Client: The target is a bacterial PadR-family transcriptional regulator: MLHGYRSRKDMPEPKGKKARPEQGKRERYMQPSILLGLYPKPSYGYELIQNIQRFGFVEGQAPPGMIYRHLHQLEGDGLVSSEWDTGAGPAKRMYRLTEEGRQMLALWVEYMERQARNLSAFVEQYRSTRAAGSAEPS

The starting binder is an antibody Fv: VH: QVQLQESGAGLVKPSETLSLTCGVAGGPINIDLWSWIRQPPGKGLEWIGEILGEPITNYNPSLKSRVTISVDTSKSQFSLKLSSVTAADTAVYYCARSDIDSPPSLAFVYWGQGTLVTVSS VL: DIQMTQSPSILSASVGDRVTITCRASQSVGDGLAWYQQKPGKAPTLVIYDATSLHSGVPSRFSGTESGTEFTLTISSLQPDDFATYYCQQYQSDNYTFGQGTKLEIK

Predicted starting complex, target first:
Amino acid sequence: MLHGYRSRKDMPEPKGKKARPEQGKRERYMQPSILLGLYPKPSYGYELIQNIQRFGFVEGQAPPGMIYRHLHQLEGDGLVSSEWDTGAGPAKRMYRLTEEGRQMLALWVEYMERQARNLSAFVEQYRSTRAAGSAEPS
Amino acid sequence: QVQLQESGAGLVKPSETLSLTCGVAGGPINIDLWSWIRQPPGKGLEWIGEILGEPITNYNPSLKSRVTISVDTSKSQFSLKLSSVTAADTAVYYCARSDIDSPPSLAFVYWGQGTLVTVSS
Amino acid sequence: DIQMTQSPSILSASVGDRVTITCRASQSVGDGLAWYQQKPGKAPTLVIYDATSLHSGVPSRFSGTESGTEFTLTISSLQPDDFATYYCQQYQSDNYTFGQGTKLEIK
């Protein structure tokens, strides 16, 4: 469990529907992927959807509607804001991370660091068990 | 303001590929979410799939193995290919647009007028 | 897949009547629901989005409600232009699904 997390409302819950592990991972990490996509700079929605595909939590292409629905939810939660950009072309909606969104992303990173340590420990236990049982040279 | 127009062959033989093009006027094509939707005569609506500019697609699972949606930004067009058609694929085919970056969210705000495609020998 | 069930399938009514069309989702769709009007030979047109929001240019006699997984479209005083087929559609899941339609006919 992450340091600083004391309430279930601070942590996303896995979707209740039964799903394959890779599908559940996509749903679980959609929020932090969107937040990270906006962290370097504000983005248009279509750019954000493209950029999130590069983060390793999305198996294949993430459906555009899925990303947009999470983006909409994050805006409603105050983690993301948007405004019209009326610059050099047709007006487009520009999304940006709020201060609350920056804080939530930091909490996600702490949570994910804990998960990485847990995964490493699991793999280490398997390797130690296999090495002892197989008696193979290291 | 945004206008959509379907075009393509109205008659397709069974087992062949249905191919339609949607021409887009009045707005850029690469920043919106574009869909194909069909309606068999006298029946309800069925969503086929969607594409966002760059080749990011999502298809109705019941059709996914037969569907390809693509975009050509230089021609302001997106297209539908549906392979291995049968009489069950006879329908009016609509192209539609969702405004991904503003309300009304993912709802289909702009529709083409529709084109009937008949699958028959 | 989320199934959308509309009732009734056919509704007969007179000009001036208040009519209500119901759409039930097989599981939660939040407010990710739209209502469309379709006249014969024409493309559907958007009436309500996000369950309760009236699309620009739609007359104020149209309204939408949400209660759990049940959604309604109400026309407070039916006009001649309102006789059409109405469809609900959910866009909460990755596979957008429509109700089977409700045909609103003149009595």
């Amino acid at each position: 469990m992450l340091h600083g997390y004391r309430s279930r409302k601070d942590m996303p819950e896995p979707k209740g529907k039964k799903a394959r592990p890779e599908q559940g991972k996509r749903e679980r990490y959609m929020q932090p992927s969107i937040l990270l996509g906006l962290y370097p700079k504000p983005s248009y929605g279509y750019e954000l959807i493209q950029n999130i595909q590069r983060f390793g939590f999305v198996e294949g292409q993430a459906p555009p509607g899925m990303i947009y629905r999470h983006l909409h939810q994050l805006e409603g939660d105050g983690l993301v804001s948007s405004e019209w950009d009326t610059g050099a072309g047709p007006a487009k909606r520009m999304y940006r991370l709020t201060e609350e969104g920056r804080q939530m992303l930091a909490l996600w990173v702490e949570y994910m660091e804990r998960q990485a340590r847990n995964l490493s420990a699991f793999v280490e236990q398997y390797r130690s068990t296999r090495a002892a049982g197989s008696a193979e040279p290291s | 303001q945004v206008q959509l127009q379907e075009s393509g062959a109205g008659l397709v033989k069974p087992s062949e590929t249905l191919s339609l093009t949607c021409g887009v006027a009045g707005g850029p094509i690469n920043i919106d979410l574009w869909s194909w939707i069909r309606q068999p005569p006298g029946k309800g609506l069925e969503w086929i799939g969607e594409i966002l500019g760059e080749p990011i697609t999502n298809y109705n699972p019941s059709l996914k193995s037969r569907v390809t949606i693509s975009v050509d930004t230089s021609k302001s067009q997106f297209s539908l290919k549906l392979s291995s058609v049968t009489a069950a694929d006879t329908a009016v085919y609509y192209c539609a647009r969702s405004d991904i970056d503003s309300p009304p969210s993912l709802a289909f705000v702009y529709w083409g007028q529709g084109t009937l495609v008949t699958v028959s020998s | 897949d989320i199934q959308m069930t509309q009732s009734p399938s056919i509704l007969s009514a007179s000009v001036g009547d208040r009519v209500t069309i119901t759409c039930r989702a097989s599981q939660s769709v939040g407010d990710g629901l739209a209502w469309y009007q379709q006249k014969p030979g024409k493309a559907p047109t958007l009436v309500i989005y996000d369950a309760t929001s009236l699309h620009s240019g739609v007359p104020s006699r149209f309204s939408g409600t949400e209660s759990g997984t049940e959604f309604t479209l109400t026309i407070s005083s039916l006009q001649p232009d309102d006789f059409a087929t109405y469809y609900c559609q959910q866009y909460q899941s990755d596979n957008y699904t429509f109700g089977q339609g409700t045909k609103l006919e003149i009595k």

Where do they meet?

Consultant: Mainly on the target's helices around Tyr46 and Tyr68 and the loop between them. All structures and binding effects here come from computational prediction, with nothing measured. H: and L: mark the antibody's heavy and light chains, target residues have no prefix, and numbering runs sequentially along each chain.

Client: What does H:p.Glu54Tyr/L:p.Asp94Tyr do?

Consultant: H:Glu54 in CDR-H2 only grazes Gln50, while L:Asp94 in CDR-L3 rests against Pro63 and forms a salt bridge with Arg69. Computed binding goes down, and no reliable pose emerges. Losing the charge pair is a plausible cause, though the two substitutions cannot be separated.

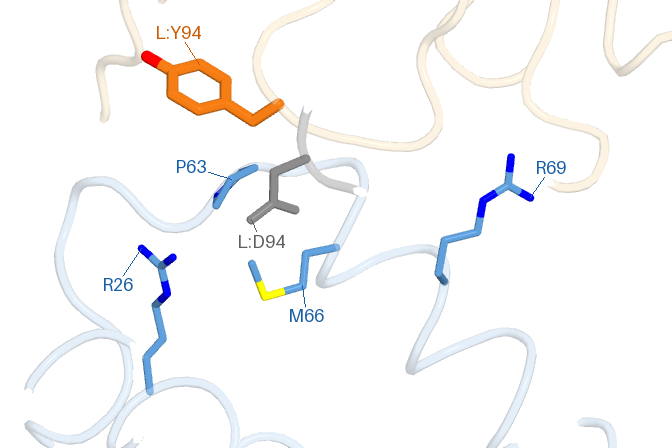
L:p.Asp94Tyr near Pro63, Met66 and Arg69, with the old side chain gray, the new one orange and target residues blue. The close-ups each come from a single predicted structure, whose polar contacts are dashed; the text follows the consensus of the predictions, so the two can differ.

Client: And H:p.Ile56Phe?

Consultant: H:Ile56 in CDR-H2 nestles among Gln50, Gln53 and Pro64. This variant is less likely to bind, by the model, and its placement is uncertain. A broad, rigid ring may fit poorly where a branched aliphatic group sits.

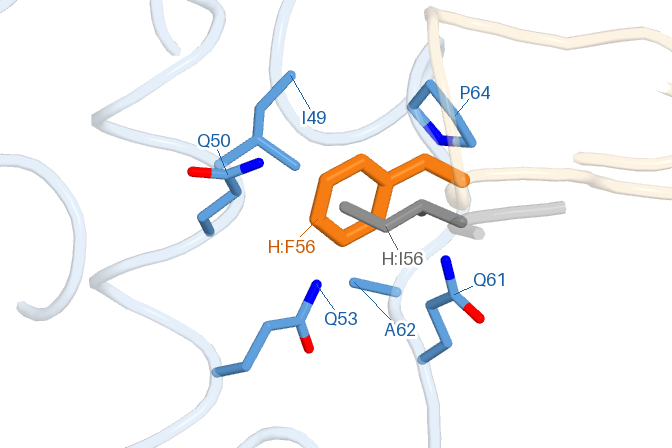
H:p.Ile56Phe with Ile49, Gln50, Gln53 and Pro64.

Client: What about its neighbour, with H:p.Thr57His?

Consultant: H:Thr57 makes a backbone hydrogen bond to Gln61. Histidine is expected to reduce affinity. There is no dependable pose to explain why, but replacing a beta-branched residue could shift the backbone that makes this bond.

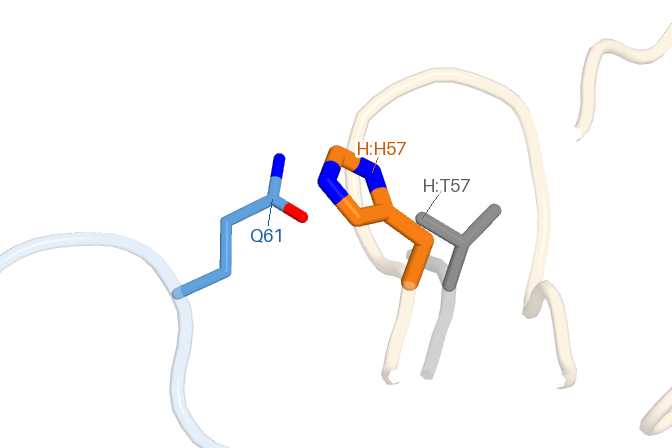
H:p.Thr57His beside Gln61.

Client: How does H:p.Leu106His fare?

Consultant: H:Leu106 in CDR-H3 lies against Tyr68. Computed binding drops, and the model cannot place the antibody with confidence. Polar histidine is probably a poorer partner for that ring than a nonpolar, aliphatic side chain.

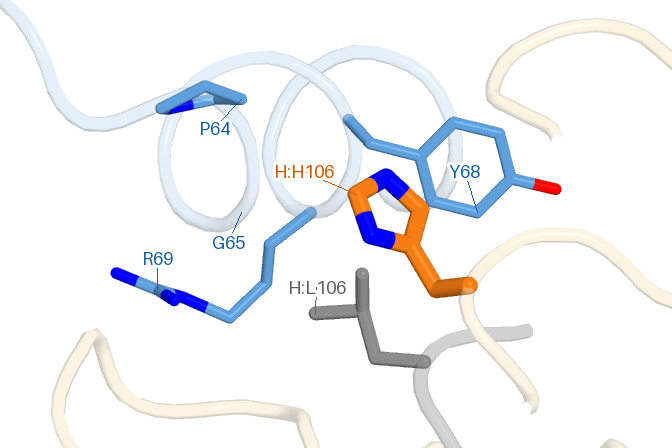
H:p.Leu106His near Gly65, Tyr68 and Arg69.

Client: What happens with H:p.Leu33Ile/H:p.Pro55Ser?

Consultant: H:Leu33 in CDR-H1 touches Pro64, and the backbone of H:Pro55 in CDR-H2 hydrogen-bonds to Gln61. The pair is expected to enhance affinity, so this becomes the parent sequence, on which subsequent variants are built. Both contacts persist, H:Ile100 now reaches Tyr46, and H:Arg97 comes near the like-charged Lys92. Altered branching or a freer backbone may help the loops settle, but neither substitution can be credited alone.

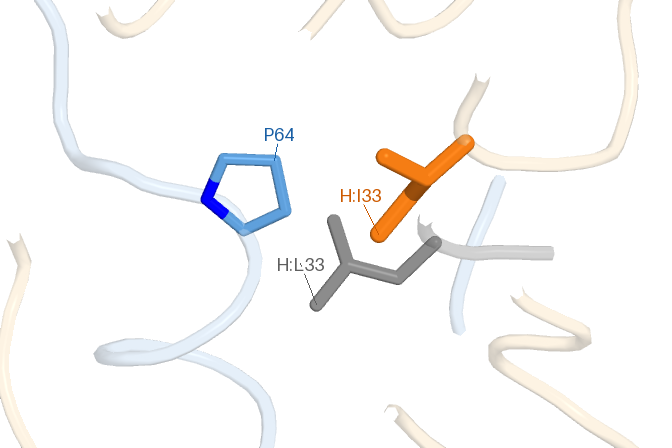
H:p.Leu33Ile beside Pro64.

Client: And H:p.Asp101Trp on that parent sequence?

Consultant: H:Asp101 in CDR-H3 fits against Tyr44, Gly45 and Lys92, hydrogen-bonds to the backbone of Gly45 and Tyr46, and pairs its own backbone with that of Arg93. Computed binding falls sharply, leaving no trustworthy pose. A small carboxylate suits the exposed amide groups at the start of a helix, and tryptophan probably forfeits those bonds while crowding the site.

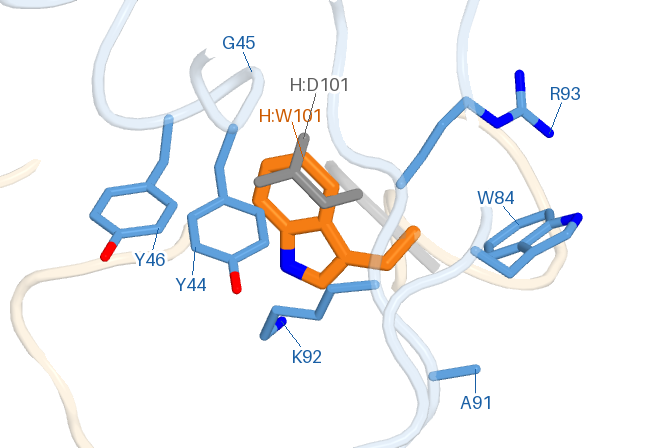
H:p.Asp101Trp laid onto the earlier design's pose, with Tyr44, Gly45, Tyr46, Lys92 and Arg93.

Client: What of H:p.Leu52Phe?

Consultant: H:Leu52 in CDR-H2 contacts Ile49 and Pro64. By the model, the variant is less likely to bind. The ring keeps those partners and adds Tyr46 and Gln50, but H:Ile100 loses Tyr46 and H:Ile56 loses Gln50. Phenylalanine seems to gain its contacts by displacing its neighbours.

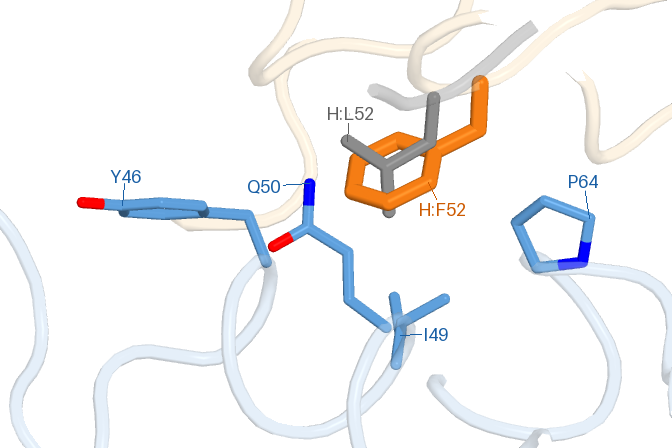
H:p.Leu52Phe among Tyr46, Ile49, Gln50 and Pro64.

Client: What does L:p.Gly32Trp do?

Consultant: L:Gly32 in CDR-L1 has no consistent contact with the target. Computed binding goes up greatly, and the substitution joins the parent sequence. Tryptophan lies against Tyr68, Arg69 and His72, and L:Asp94 gains a hydrogen bond to the Met66 backbone. Meanwhile, L:Gln92 stops leaning on Arg69, and H:Arg97 is no longer close to Lys92. The indole likely fills vacant space, offering a broad face to aromatic rings and arginine's flat, charged tip.

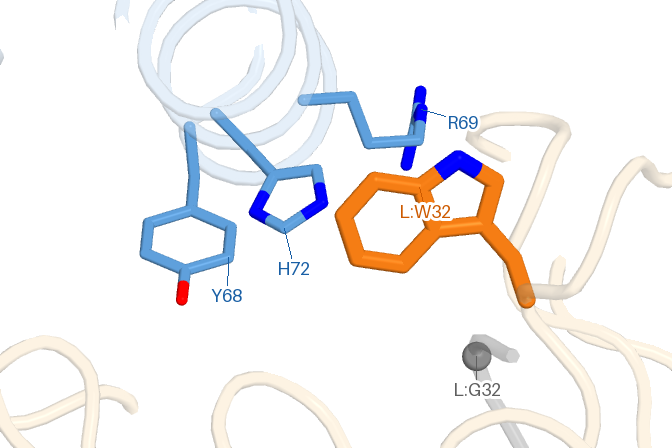
L:p.Gly32Trp with Tyr68, Arg69 and His72.

Client: How about H:p.Ile100Leu/L:p.Tyr91Trp?

Consultant: H:Ile100 in CDR-H3 touches Tyr46, Ile49 and Tyr68, and L:Tyr91 in CDR-L3 makes a backbone hydrogen bond to Arg69. Together the substitutions are expected to reduce affinity. Those contacts survive, while H:Leu106 loses Gly65 and H:Asp101 picks up Lys92. These small shifts do not clearly explain the result or single out either substitution.

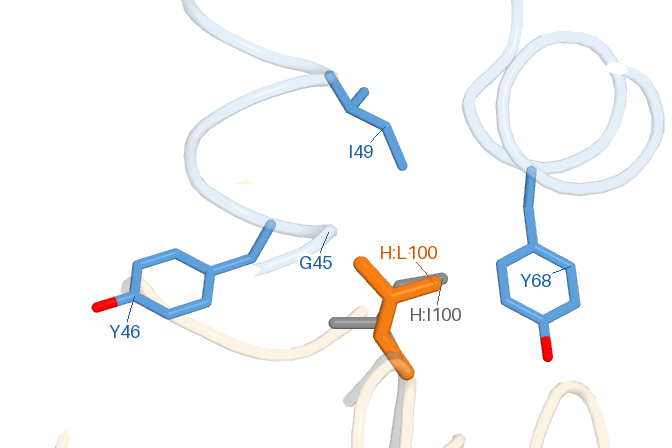
H:p.Ile100Leu near Tyr46, Ile49 and Tyr68, with the old binder laid onto the new pose.

Client: And H:p.Pro103Glu/L:p.Gln92Glu?

Consultant: H:Pro103 in CDR-H3 rests on Trp84, and L:Gln92 in CDR-L3 bonds to Arg69 through its backbone. Computed binding is about level, so the parent sequence stays. Both glutamates keep those contacts. H:Ile100 trades Tyr46 for Gly45, H:Asp101 touches Lys92, and H:Ser105 hydrogen-bonds to Tyr68, apparently without net benefit.

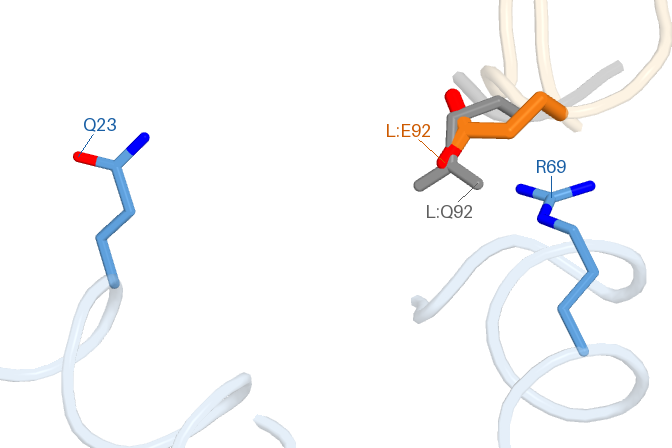
L:p.Gln92Glu in the paired variant, with Gln23 and Arg69.

Client: What comes of H:p.Ser105Asn?

Consultant: H:Ser105 in CDR-H3 sits against Tyr68. Expected affinity hardly moves, and serine is retained. Asparagine keeps the contact and adds a hydrogen bond to Tyr68, while H:Ile100 meets Gly45 and H:Asp101 meets Lys92. The new bond may merely replace one with water.

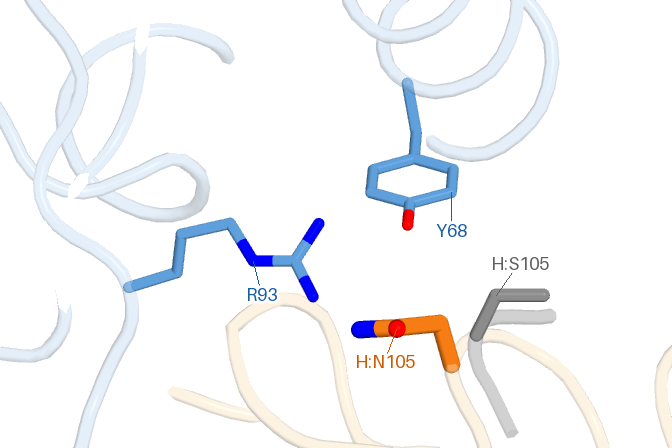
H:p.Ser105Asn with Tyr68 and Arg93.

Client: What about L:p.Gln92Glu alone?

Consultant: The glutamine's link is again its backbone hydrogen bond to Arg69. The model finds this variant about as likely to bind as the parent sequence, which stands. The bond remains, and H:Asp101 touches Lys92. No salt bridge to Arg69 appears from the glutamate, suggesting that this position works through its backbone.

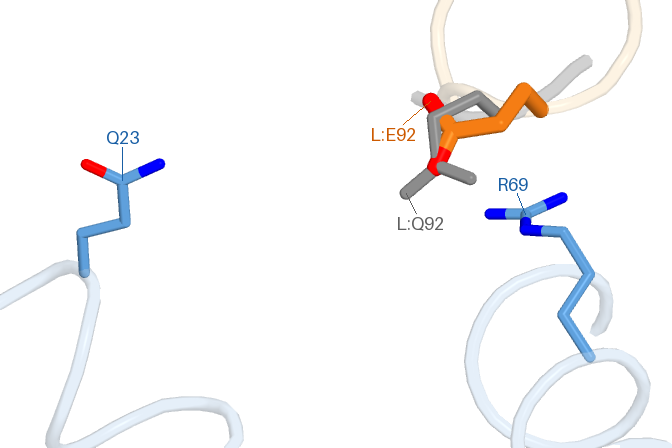
L:p.Gln92Glu alone, with Gln23 and Arg69.

Client: How does H:p.Ile56His compare?

Consultant: In the current parent sequence, H:Ile56 contacts Ile49, Gln50, Gln53 and Pro64. Histidine sends computed binding down. It keeps the glutamines and reaches Gln61 but loses Ile49 and Pro64. Elsewhere, Lys92 gains a salt bridge with H:Asp32 and contact with H:Asp101. Taken with the phenylalanine result, this suggests that the position needs aliphatic shape as well as hydrophobicity.

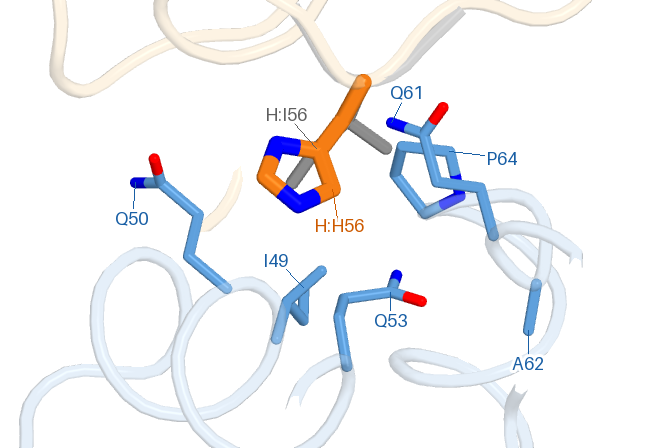
H:p.Ile56His with Ile49, Gln50, Gln53, Gln61 and Pro64.

Client: And H:p.Leu106Ile?

Consultant: H:Leu106 now touches Gly65 and Tyr68. Computed binding is essentially unchanged, so leucine stays. Isoleucine keeps only Tyr68, and H:Ile100 loses Ile49. However, H:Asp99 forms a salt bridge with Lys92, H:Asp101 touches that lysine, and H:Ser105 hydrogen-bonds to Tyr68. Unlike histidine, isoleucine preserves a nonpolar surface against Tyr68, which may be what matters.

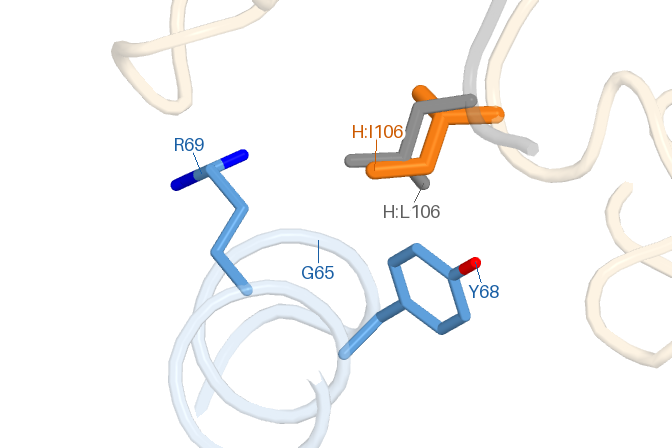
H:p.Leu106Ile near Gly65, Tyr68 and Arg69.

Client: What does H:p.Asp32Tyr do?

Consultant: H:Asp32 in CDR-H1 makes no lasting target contact in the parent sequence. The variant is more likely to bind, by the model, and is carried forward. Tyrosine only brushes Lys92, but H:Asp99 gains a salt bridge to that lysine, H:Asp101 rests against it, and H:Ile100 reaches Pro64. The benefit may be indirect, although the same Lys92 contacts accompany H:p.Leu106Ile without a gain, so they are an incomplete explanation.

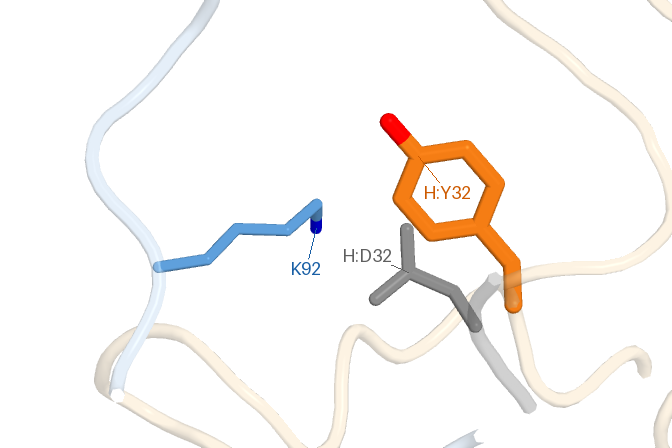
H:p.Asp32Tyr beside Lys92.

Client: Which sequence ranks highest overall?

Consultant: The one carrying H:p.Asp32Tyr/H:p.Leu33Ile/H:p.Pro55Ser/L:p.Gly32Trp, with a confidently predicted interface and computed binding far above the start: VH: QVQLQESGAGLVKPSETLSLTCGVAGGPINIYIWSWIRQPPGKGLEWIGEILGESITNYNPSLKSRVTISVDTSKSQFSLKLSSVTAADTAVYYCARSDIDSPPSLAFVYWGQGTLVTVSS VL: DIQMTQSPSILSASVGDRVTITCRASQSVGDWLAWYQQKPGKAPTLVIYDATSLHSGVPSRFSGTESGTEFTLTISSLQPDDFATYYCQQYQSDNYTFGQGTKLEIK

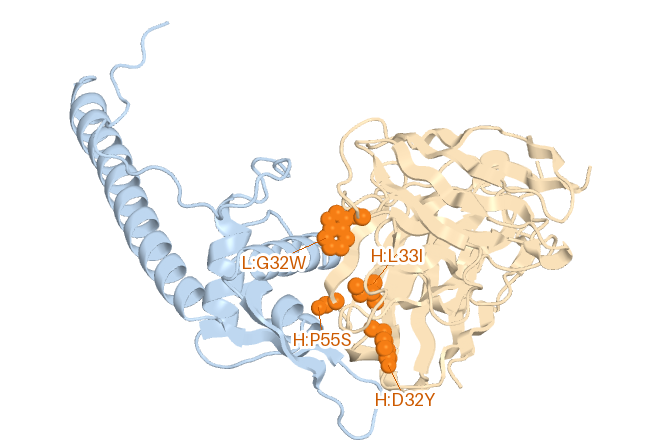
The whole final complex, with the target pale blue, the binder pale orange and side chains that differ from the start as orange spheres.

Client: So what does this target want from a binder?

Consultant: The predictions favor a large aromatic, L:Trp32, against Tyr68, Arg69 and His72. They favor aliphatic side chains at H:Ile33, H:Leu52, H:Ile56, H:Ile100 and H:Leu106, covering Ile49, Pro64 and Tyr68. Around that core, aspartates supply polar anchors: H:Asp101 at the Gly45 and Tyr46 backbone, H:Asp99 at Lys92, and L:Asp94 at Arg69. Backbone hydrogen bonds hold Gln61 through H:Ser55 and H:Thr57, and Arg69 through L:Tyr91 and L:Gln92. At the edge, H:Tyr32 is preferred to aspartate.

They argue against putting rings in place of H:Leu52, H:Ile56, H:Thr57, H:Leu106 and especially H:Asp101, and show no reward for extra charge at L:Gln92 or asparagine at H:Ser105. Added bulk is favored where the antibody has little contact to lose.